A glutamate on one strand of the target, a carbohydrate-binding protein from Gammaproteobacteria, is a meeting point for both chains of the starting antibody Fv. The site around it includes valine- and leucine-bearing strands and a helix. Every structure and every effect on binding reported here is a computational prediction, not an experimental measurement.

Target: MSVLLGAIELPGDLRWADEFAWGPVASQVEVACNGALWVEESAQLAGRPITLESGTDAYGHWAVVSRQTVEALWTLASAPLAAPLVLVLEDGRTFNVRFRHGDGAALEATPIVHIAPHVAGDLYHITIRLLQV

Starting design: VH: DVQLQESGPSLVKPSQTLSLTCSVTGDSISRGSWSWIRKFPGNRLEYMGYVTNTGYADYNPSLKSRISITRDTSKNQYYLDLNSVTTEDTATYYCANGTLYYWGQGTLVTVSA VL: DIVLTQSPATLSVTPGNSVSLSCRASQSIHDILHWYQQKSHESPRLLIKYASTLMSGIPSRFRGRGRGTRFRLSINSVETEDFGMYFCQQALHQLATFGGGTKLEIK

The two are predicted to dock like this:
């Protein structure tokens, strides 16, 4: 199964680096004058970060993409105030997202090998920073 | 495998609302996005818009004042409503999945007085 | 908006000959272009995704090439089953656009 970002197919083995690093519950705890705890909680409904990345391990590179795909992603990431995209993960989970700027580049891409001239099929590691809206 | 099937009236009068249903089998519309496309008599295709599993939708700017795409996940169906139709809305209407890899058979809708 | 211009509008060919259909984009869409075939009274069928990737079950006489703004669909040794409409579609943007189509007809 592949990952879809908008209409762009991406490798289905992209890793969601921050899947369980976000707090779905906003919580505030105070100590009352009598020493008891007061807890207020509410659900966070938007603003979840979704960082998708390629990987490298002892056995090689995975979830890499072609230079053409990087250029397409770069075009989309470079459009300020663009409409949300539909992200479909490999398991079918679906999110409305924007590219996330501010805590790193929305798209980072580094070639697996540095060869010139660059060709459309050159392979890249990517990091894509998205924000659920 | 995924199958999509359009249903609805084949004749609509001008100024009325065109309403179509897409029934999906072999996959759940609770995942992904789901599209409507139409083909005019001159063989021109026009992408109309999509709806996601959460109900978010986006539309072709030329239609966005009069189009609505909605869904009902309990019936595994999604819907097209096109308001204030004219004879220029006469076309074959297709539903398709979000990638446009899978299409329904199409249904011809004629708008005439 | 991305405009796709297909040429020629109509292409007449004798079966057994080879043809090439053109699609031009108003701005770069990289390789994010799909080709569809639509025969009379049928829905569109995806032939080629991402400019050059042949879909499963599509005959090897079909070939796509191109990137950026210029794309071509080639059919080597056209067969009678190949006649019909051919459309290109950009998928760079979430809201797709289609070319005006090329009608492939028997000479």

HC and LC mark the binder's heavy and light chains, each numbered sequentially. The starting design is the first lead, and each mutation is made on the current lead.

The model says HC Tyr50Arg greatly weakens the interface. In the lead, this CDR-H2 tyrosine rests against target Val86, while the arginine variant has no reliable pose. A charge probably sits badly beside that hydrophobic side chain.

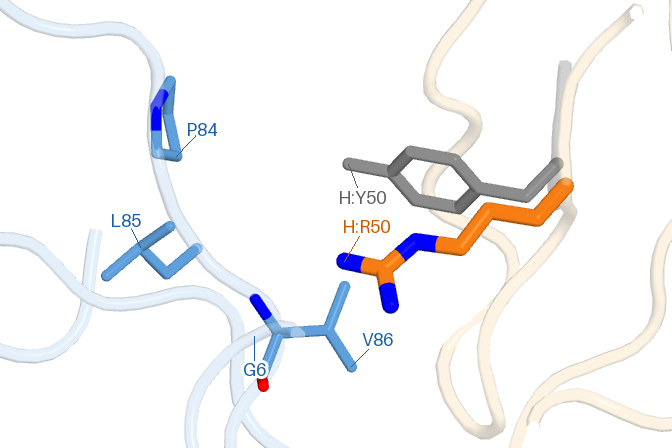
HC Tyr50Arg is overlaid on the lead's pose, with the old side chain gray, the new one orange, and target Gly6, Pro84, Leu85 and Val86 blue. Only one of the repeated predictions is pictured each time, with dashes for its possible hydrogen bonds; the discussion ignores those that don't recur across predictions.

The complex bearing LC Leu92Ala is predicted to be much looser than with the current lead. The CDR-L3 leucine lies against Ala72 and Leu76 on the target helix, and without it the docking becomes uncertain. Alanine is presumably too short to cover this nonpolar patch.

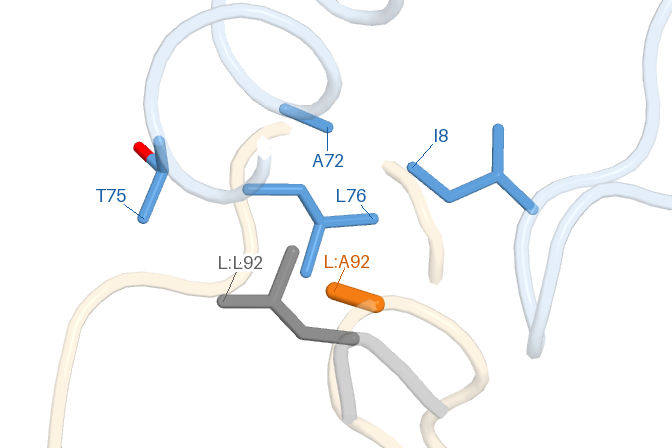
LC Leu92Ala is shown with target Ile8, Ala72, Thr75 and Leu76.

Against the current lead, HC Thr99Ala loses heavily on predicted binding. The CDR-H3 threonine touches target Leu4, whereas the alanine design cannot be placed with confidence. The branched side chain may supply packing that a lone methyl cannot.

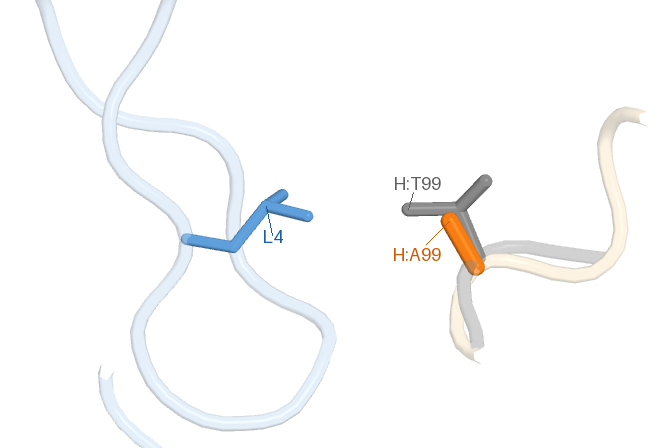
HC Thr99Ala is shown beside target Leu4.

Entry for HC Asn53Met: a large computed regression from the current lead. The CDR-H2 asparagine sits against target Thr94, and methionine leaves no dependable arrangement. A long nonpolar chain may suit this small polar neighbour less well than a compact amide.

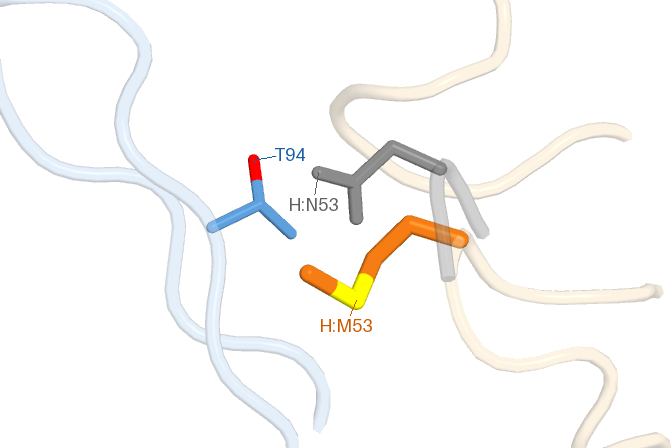
HC Asn53Met is shown beside target Thr94.

If LC Tyr50Arg is made, the binder is expected to bind far worse. This CDR-L2 tyrosine hydrogen-bonds to the backbone of target Ala7 and Glu9 and leans on Glu9, the glutamate both chains reach. Arginine offers a complementary charge, yet the pose is unresolved. Target Glu9 already has a salt bridge with LC Lys49, so the ring and hydroxyl may matter more than another cation.

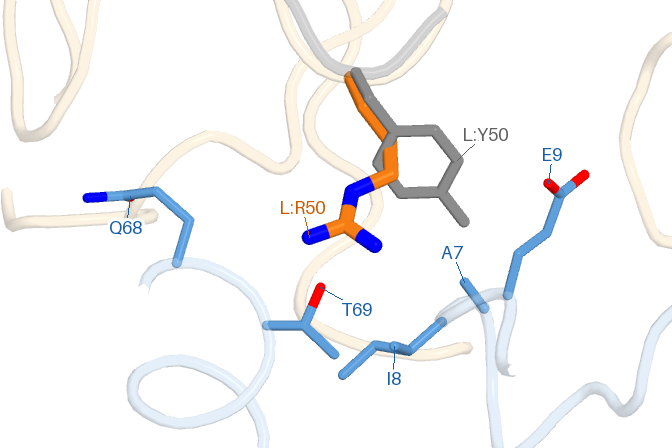
LC Tyr50Arg is overlaid on the lead's pose near target Ala7, Ile8, Glu9, Gln68 and Thr69.

In the HC Arg31Lys variant, modelled recognition of the target is much poorer than in the current lead. The CDR-H1 arginine lies against target Gly92. Lysine keeps the charge but not a trustworthy pose, which suggests that arginine's reach or flat guanidinium group matters.

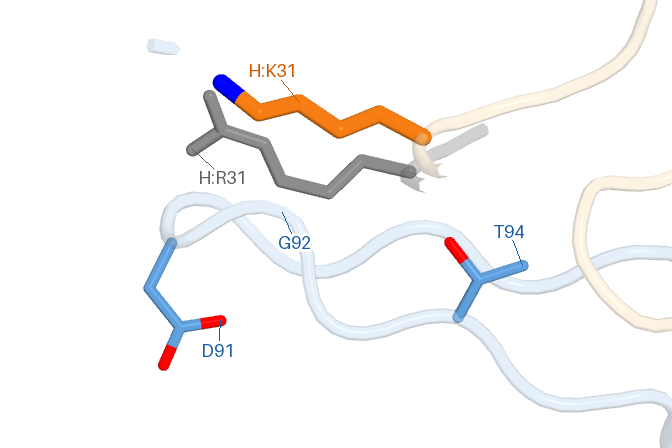
HC Arg31Lys is shown with target Asp91, Gly92 and Thr94.

The model says LC Asp31Glu sharply weakens the interface. The CDR-L1 aspartate contacts Gln68 on the target helix, and the glutamate design has no clear placement. One extra methylene may push the carboxylate out of position, though that contact hardly explains so large a loss.

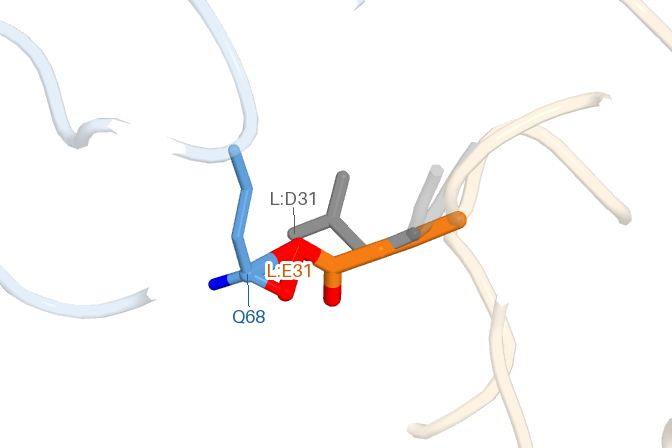
LC Asp31Glu is shown beside target Gln68.

The complex bearing HC Tyr50Leu is predicted to be tighter than with the current lead, and this design takes over. Leucine only grazes target Val86, where tyrosine packed, but the surrounding contacts shift. HC Tyr56 now reaches Val86, HC Thr52 replaces HC Asn53 against target Thr94, and LC Gln94 gains a hydrogen bond to the backbone of target Pro84. A smaller side chain that, unlike arginine, is nonpolar may let its neighbours settle closer.

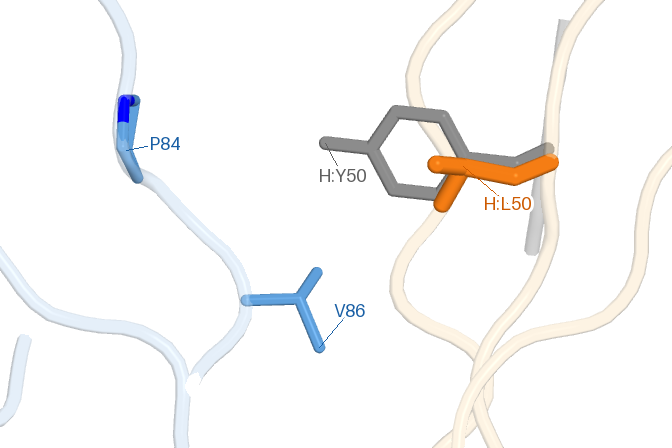
HC Tyr50Leu is shown with target Pro84 and Val86.

Against the current lead, HC Tyr56Asn is expected to lose badly on binding. The CDR-H2 ring spans target Val86 and Asn96, while the asparagine design lacks a credible pose. A short amide probably cannot cover the same stretch of surface.

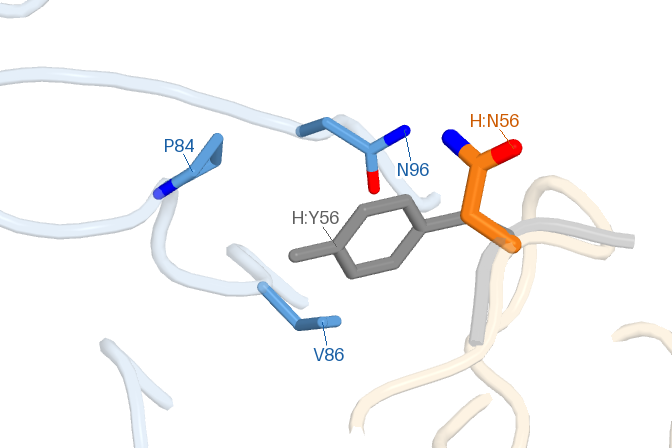
HC Tyr56Asn is overlaid on the lead's pose near target Pro84, Val86 and Asn96.

Entry for LC Tyr50Leu: a steep predicted regression from the current lead. Leucine has no hydroxyl to take over tyrosine's hydrogen bonds to the backbone of target Ala7 and Glu9, and the complex becomes ill defined. Hydrophobic bulk alone appears insufficient here.

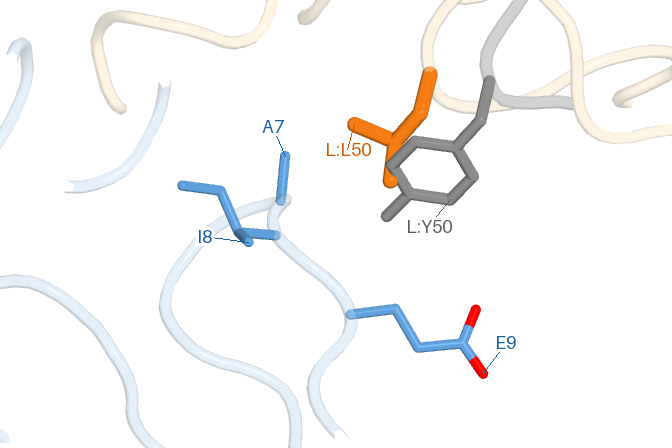
LC Tyr50Leu is shown with target Ala7, Ile8 and Glu9.

If HC Tyr101Arg is made, the binder is predicted to bind much worse. The CDR-H3 tyrosine hydrogen-bonds to target Glu9. Arginine could in principle form a salt bridge, but no convincing pose emerges. The rigid ring may place its donor more precisely than a flexible chain can.

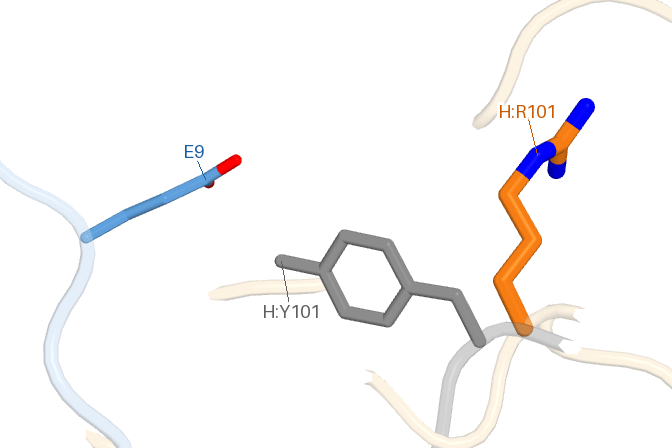
HC Tyr101Arg is overlaid on the lead's pose beside target Glu9.

In the HC Ser33Arg variant, computed recognition is far poorer than in the current lead. The CDR-H1 serine just brushes target Val86, and with arginine the binder's position is uncertain. A large charged group probably fits poorly against these hydrophobic strands.

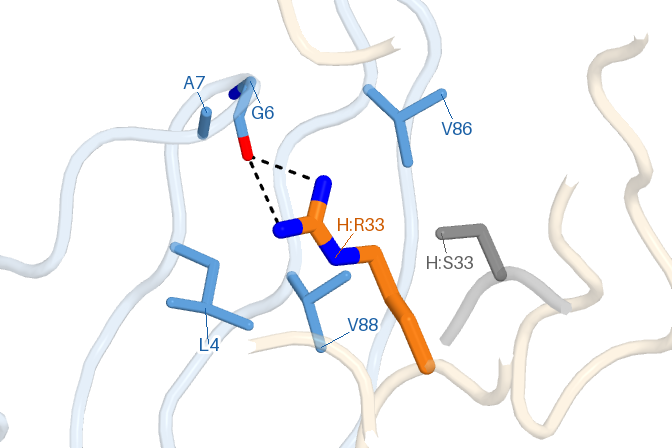
HC Ser33Arg is shown with target Leu4, Gly6, Ala7, Val86 and Val88.

The model says LC Tyr50Asn severely weakens the interface. Tyrosine's contacts with target Ala7 and Glu9 give way to an unsettled pose. Asparagine can hydrogen-bond but is probably too short to reach. Together with arginine and leucine, it points to a need for both ring and hydroxyl.

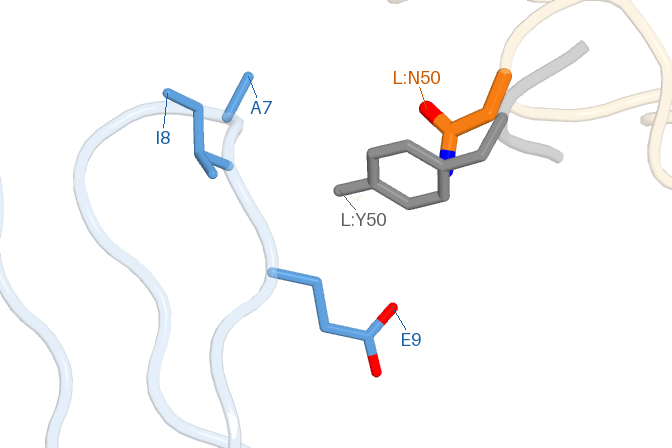
LC Tyr50Asn is shown with target Ala7, Ile8 and Glu9.

The complex bearing HC Gly32Ala is expected to be far looser than with the current lead. This CDR-H1 glycine hydrogen-bonds through its backbone to target Thr94, and the alanine design does not dock reliably. Even a methyl may crowd the contact or disfavour the loop's shape.

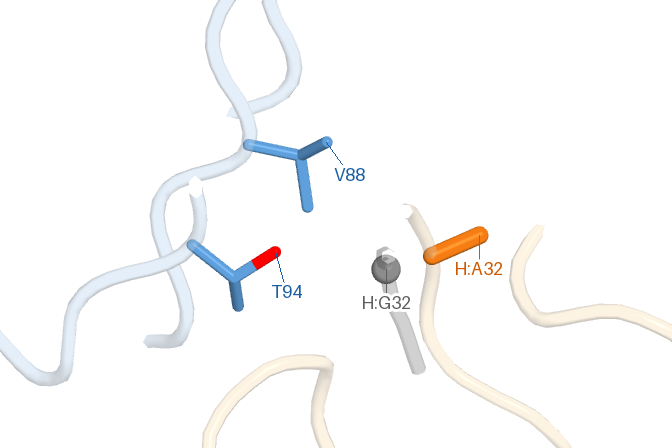
HC Gly32Ala is overlaid on the lead's pose near target Val88 and Thr94.

Against the current lead, HC Ser33Ala wins on predicted binding and is carried forward with HC Tyr50Leu. Serine skims target Val86, while alanine makes no lasting contact. The HC Gly32 backbone switches its hydrogen bond from target Thr94 to the backbone of target Gly92, and HC Asn53 now bonds to Thr94. LC Gln94 loses its bond to target Pro84. The benefit seems indirect: a small residue without a hydroxyl may seat the loop better beside a nonpolar surface.

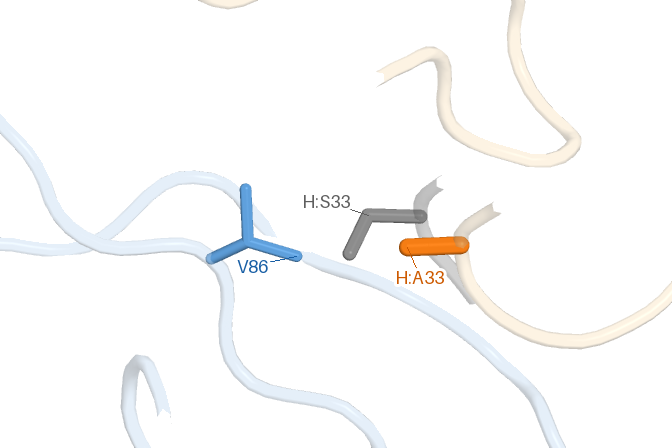
HC Ser33Ala is shown beside target Val86.

Entry for HC Gly32Arg: a major computed regression from the current lead. Glycine bonds backbone to backbone with target Gly92, whereas arginine leaves the pose in doubt. Since alanine also fares badly, this position probably needs glycine's small size or its backbone freedom.

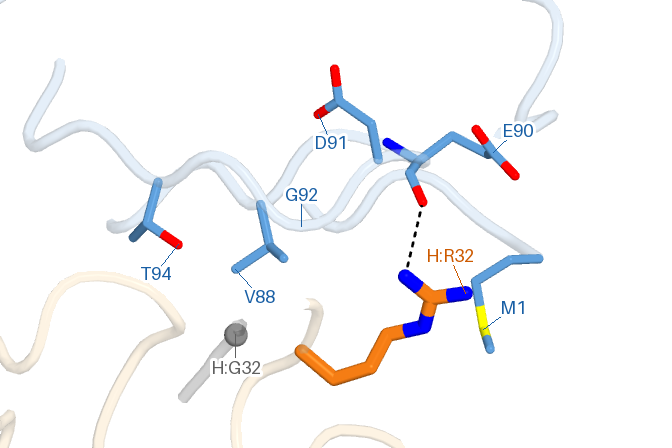
HC Gly32Arg is shown with target Met1, Val88, Glu90, Asp91, Gly92 and Thr94.

If HC Gly98Phe is made, the binder is predicted to bind better, and this design becomes the lead. The CDR-H3 glycine has no persistent contact, but phenylalanine nestles against target Leu4, Gly6, Val86 and Val88. The ring appears to fill vacant hydrophobic space, where the missing side chain of target Gly6 may leave it room.

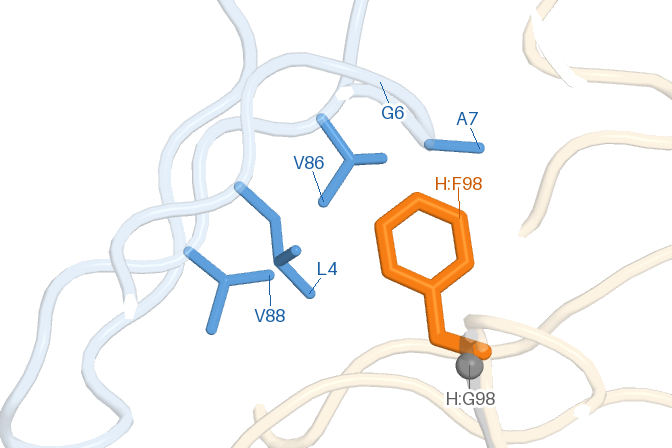
HC Gly98Phe is shown with target Leu4, Gly6, Ala7, Val86 and Val88.

The best design overall combines HC Tyr50Leu, HC Ser33Ala and HC Gly98Phe with an unchanged LC. It is predicted to bind far better than the start, and its interface is modelled with confidence.

Final design: VH: DVQLQESGPSLVKPSQTLSLTCSVTGDSISRGAWSWIRKFPGNRLEYMGLVTNTGYADYNPSLKSRISITRDTSKNQYYLDLNSVTTEDTATYYCANFTLYYWGQGTLVTVSA VL: DIVLTQSPATLSVTPGNSVSLSCRASQSIHDILHWYQQKSHESPRLLIKYASTLMSGIPSRFRGRGRGTRFRLSINSVETEDFGMYFCQQALHQLATFGGGTKLEIK

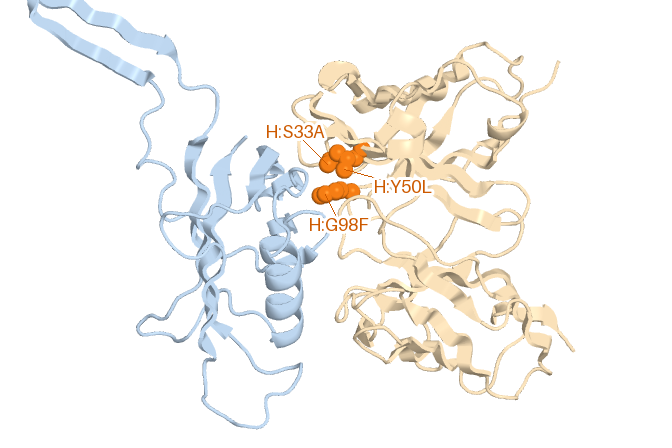
The final complex is shown with the target pale blue, the binder pale orange and the side chains that differ from the start as orange spheres.

The predictions favor a binder that meets the target's hydrophobic strands with nonpolar side chains of suitable size: phenylalanine at HC 98 over target Leu4, Gly6, Val86 and Val88, with leucine at HC 50 and alanine at HC 33. HC Thr99 and HC Tyr56 extend that packing. Along target Gly92 and Thr94, they favor arginine at HC 31, glycine at HC 32 and a compact amide at HC 53.

Around target Glu9, the preferred partners are tyrosines at LC 50 and HC 101, alongside the salt bridge from LC Lys49, which no design tests. On the target helix, they are leucine at LC 92 and the short aspartate at LC 31. The predictions argue against introducing arginine beside the hydrophobic patch or in place of those tyrosines, adding a side chain at HC 32, and shortening LC Leu92, HC Thr99 or HC Tyr56. Even swaps that preserve charge are costly in the model at HC 31 and LC 31.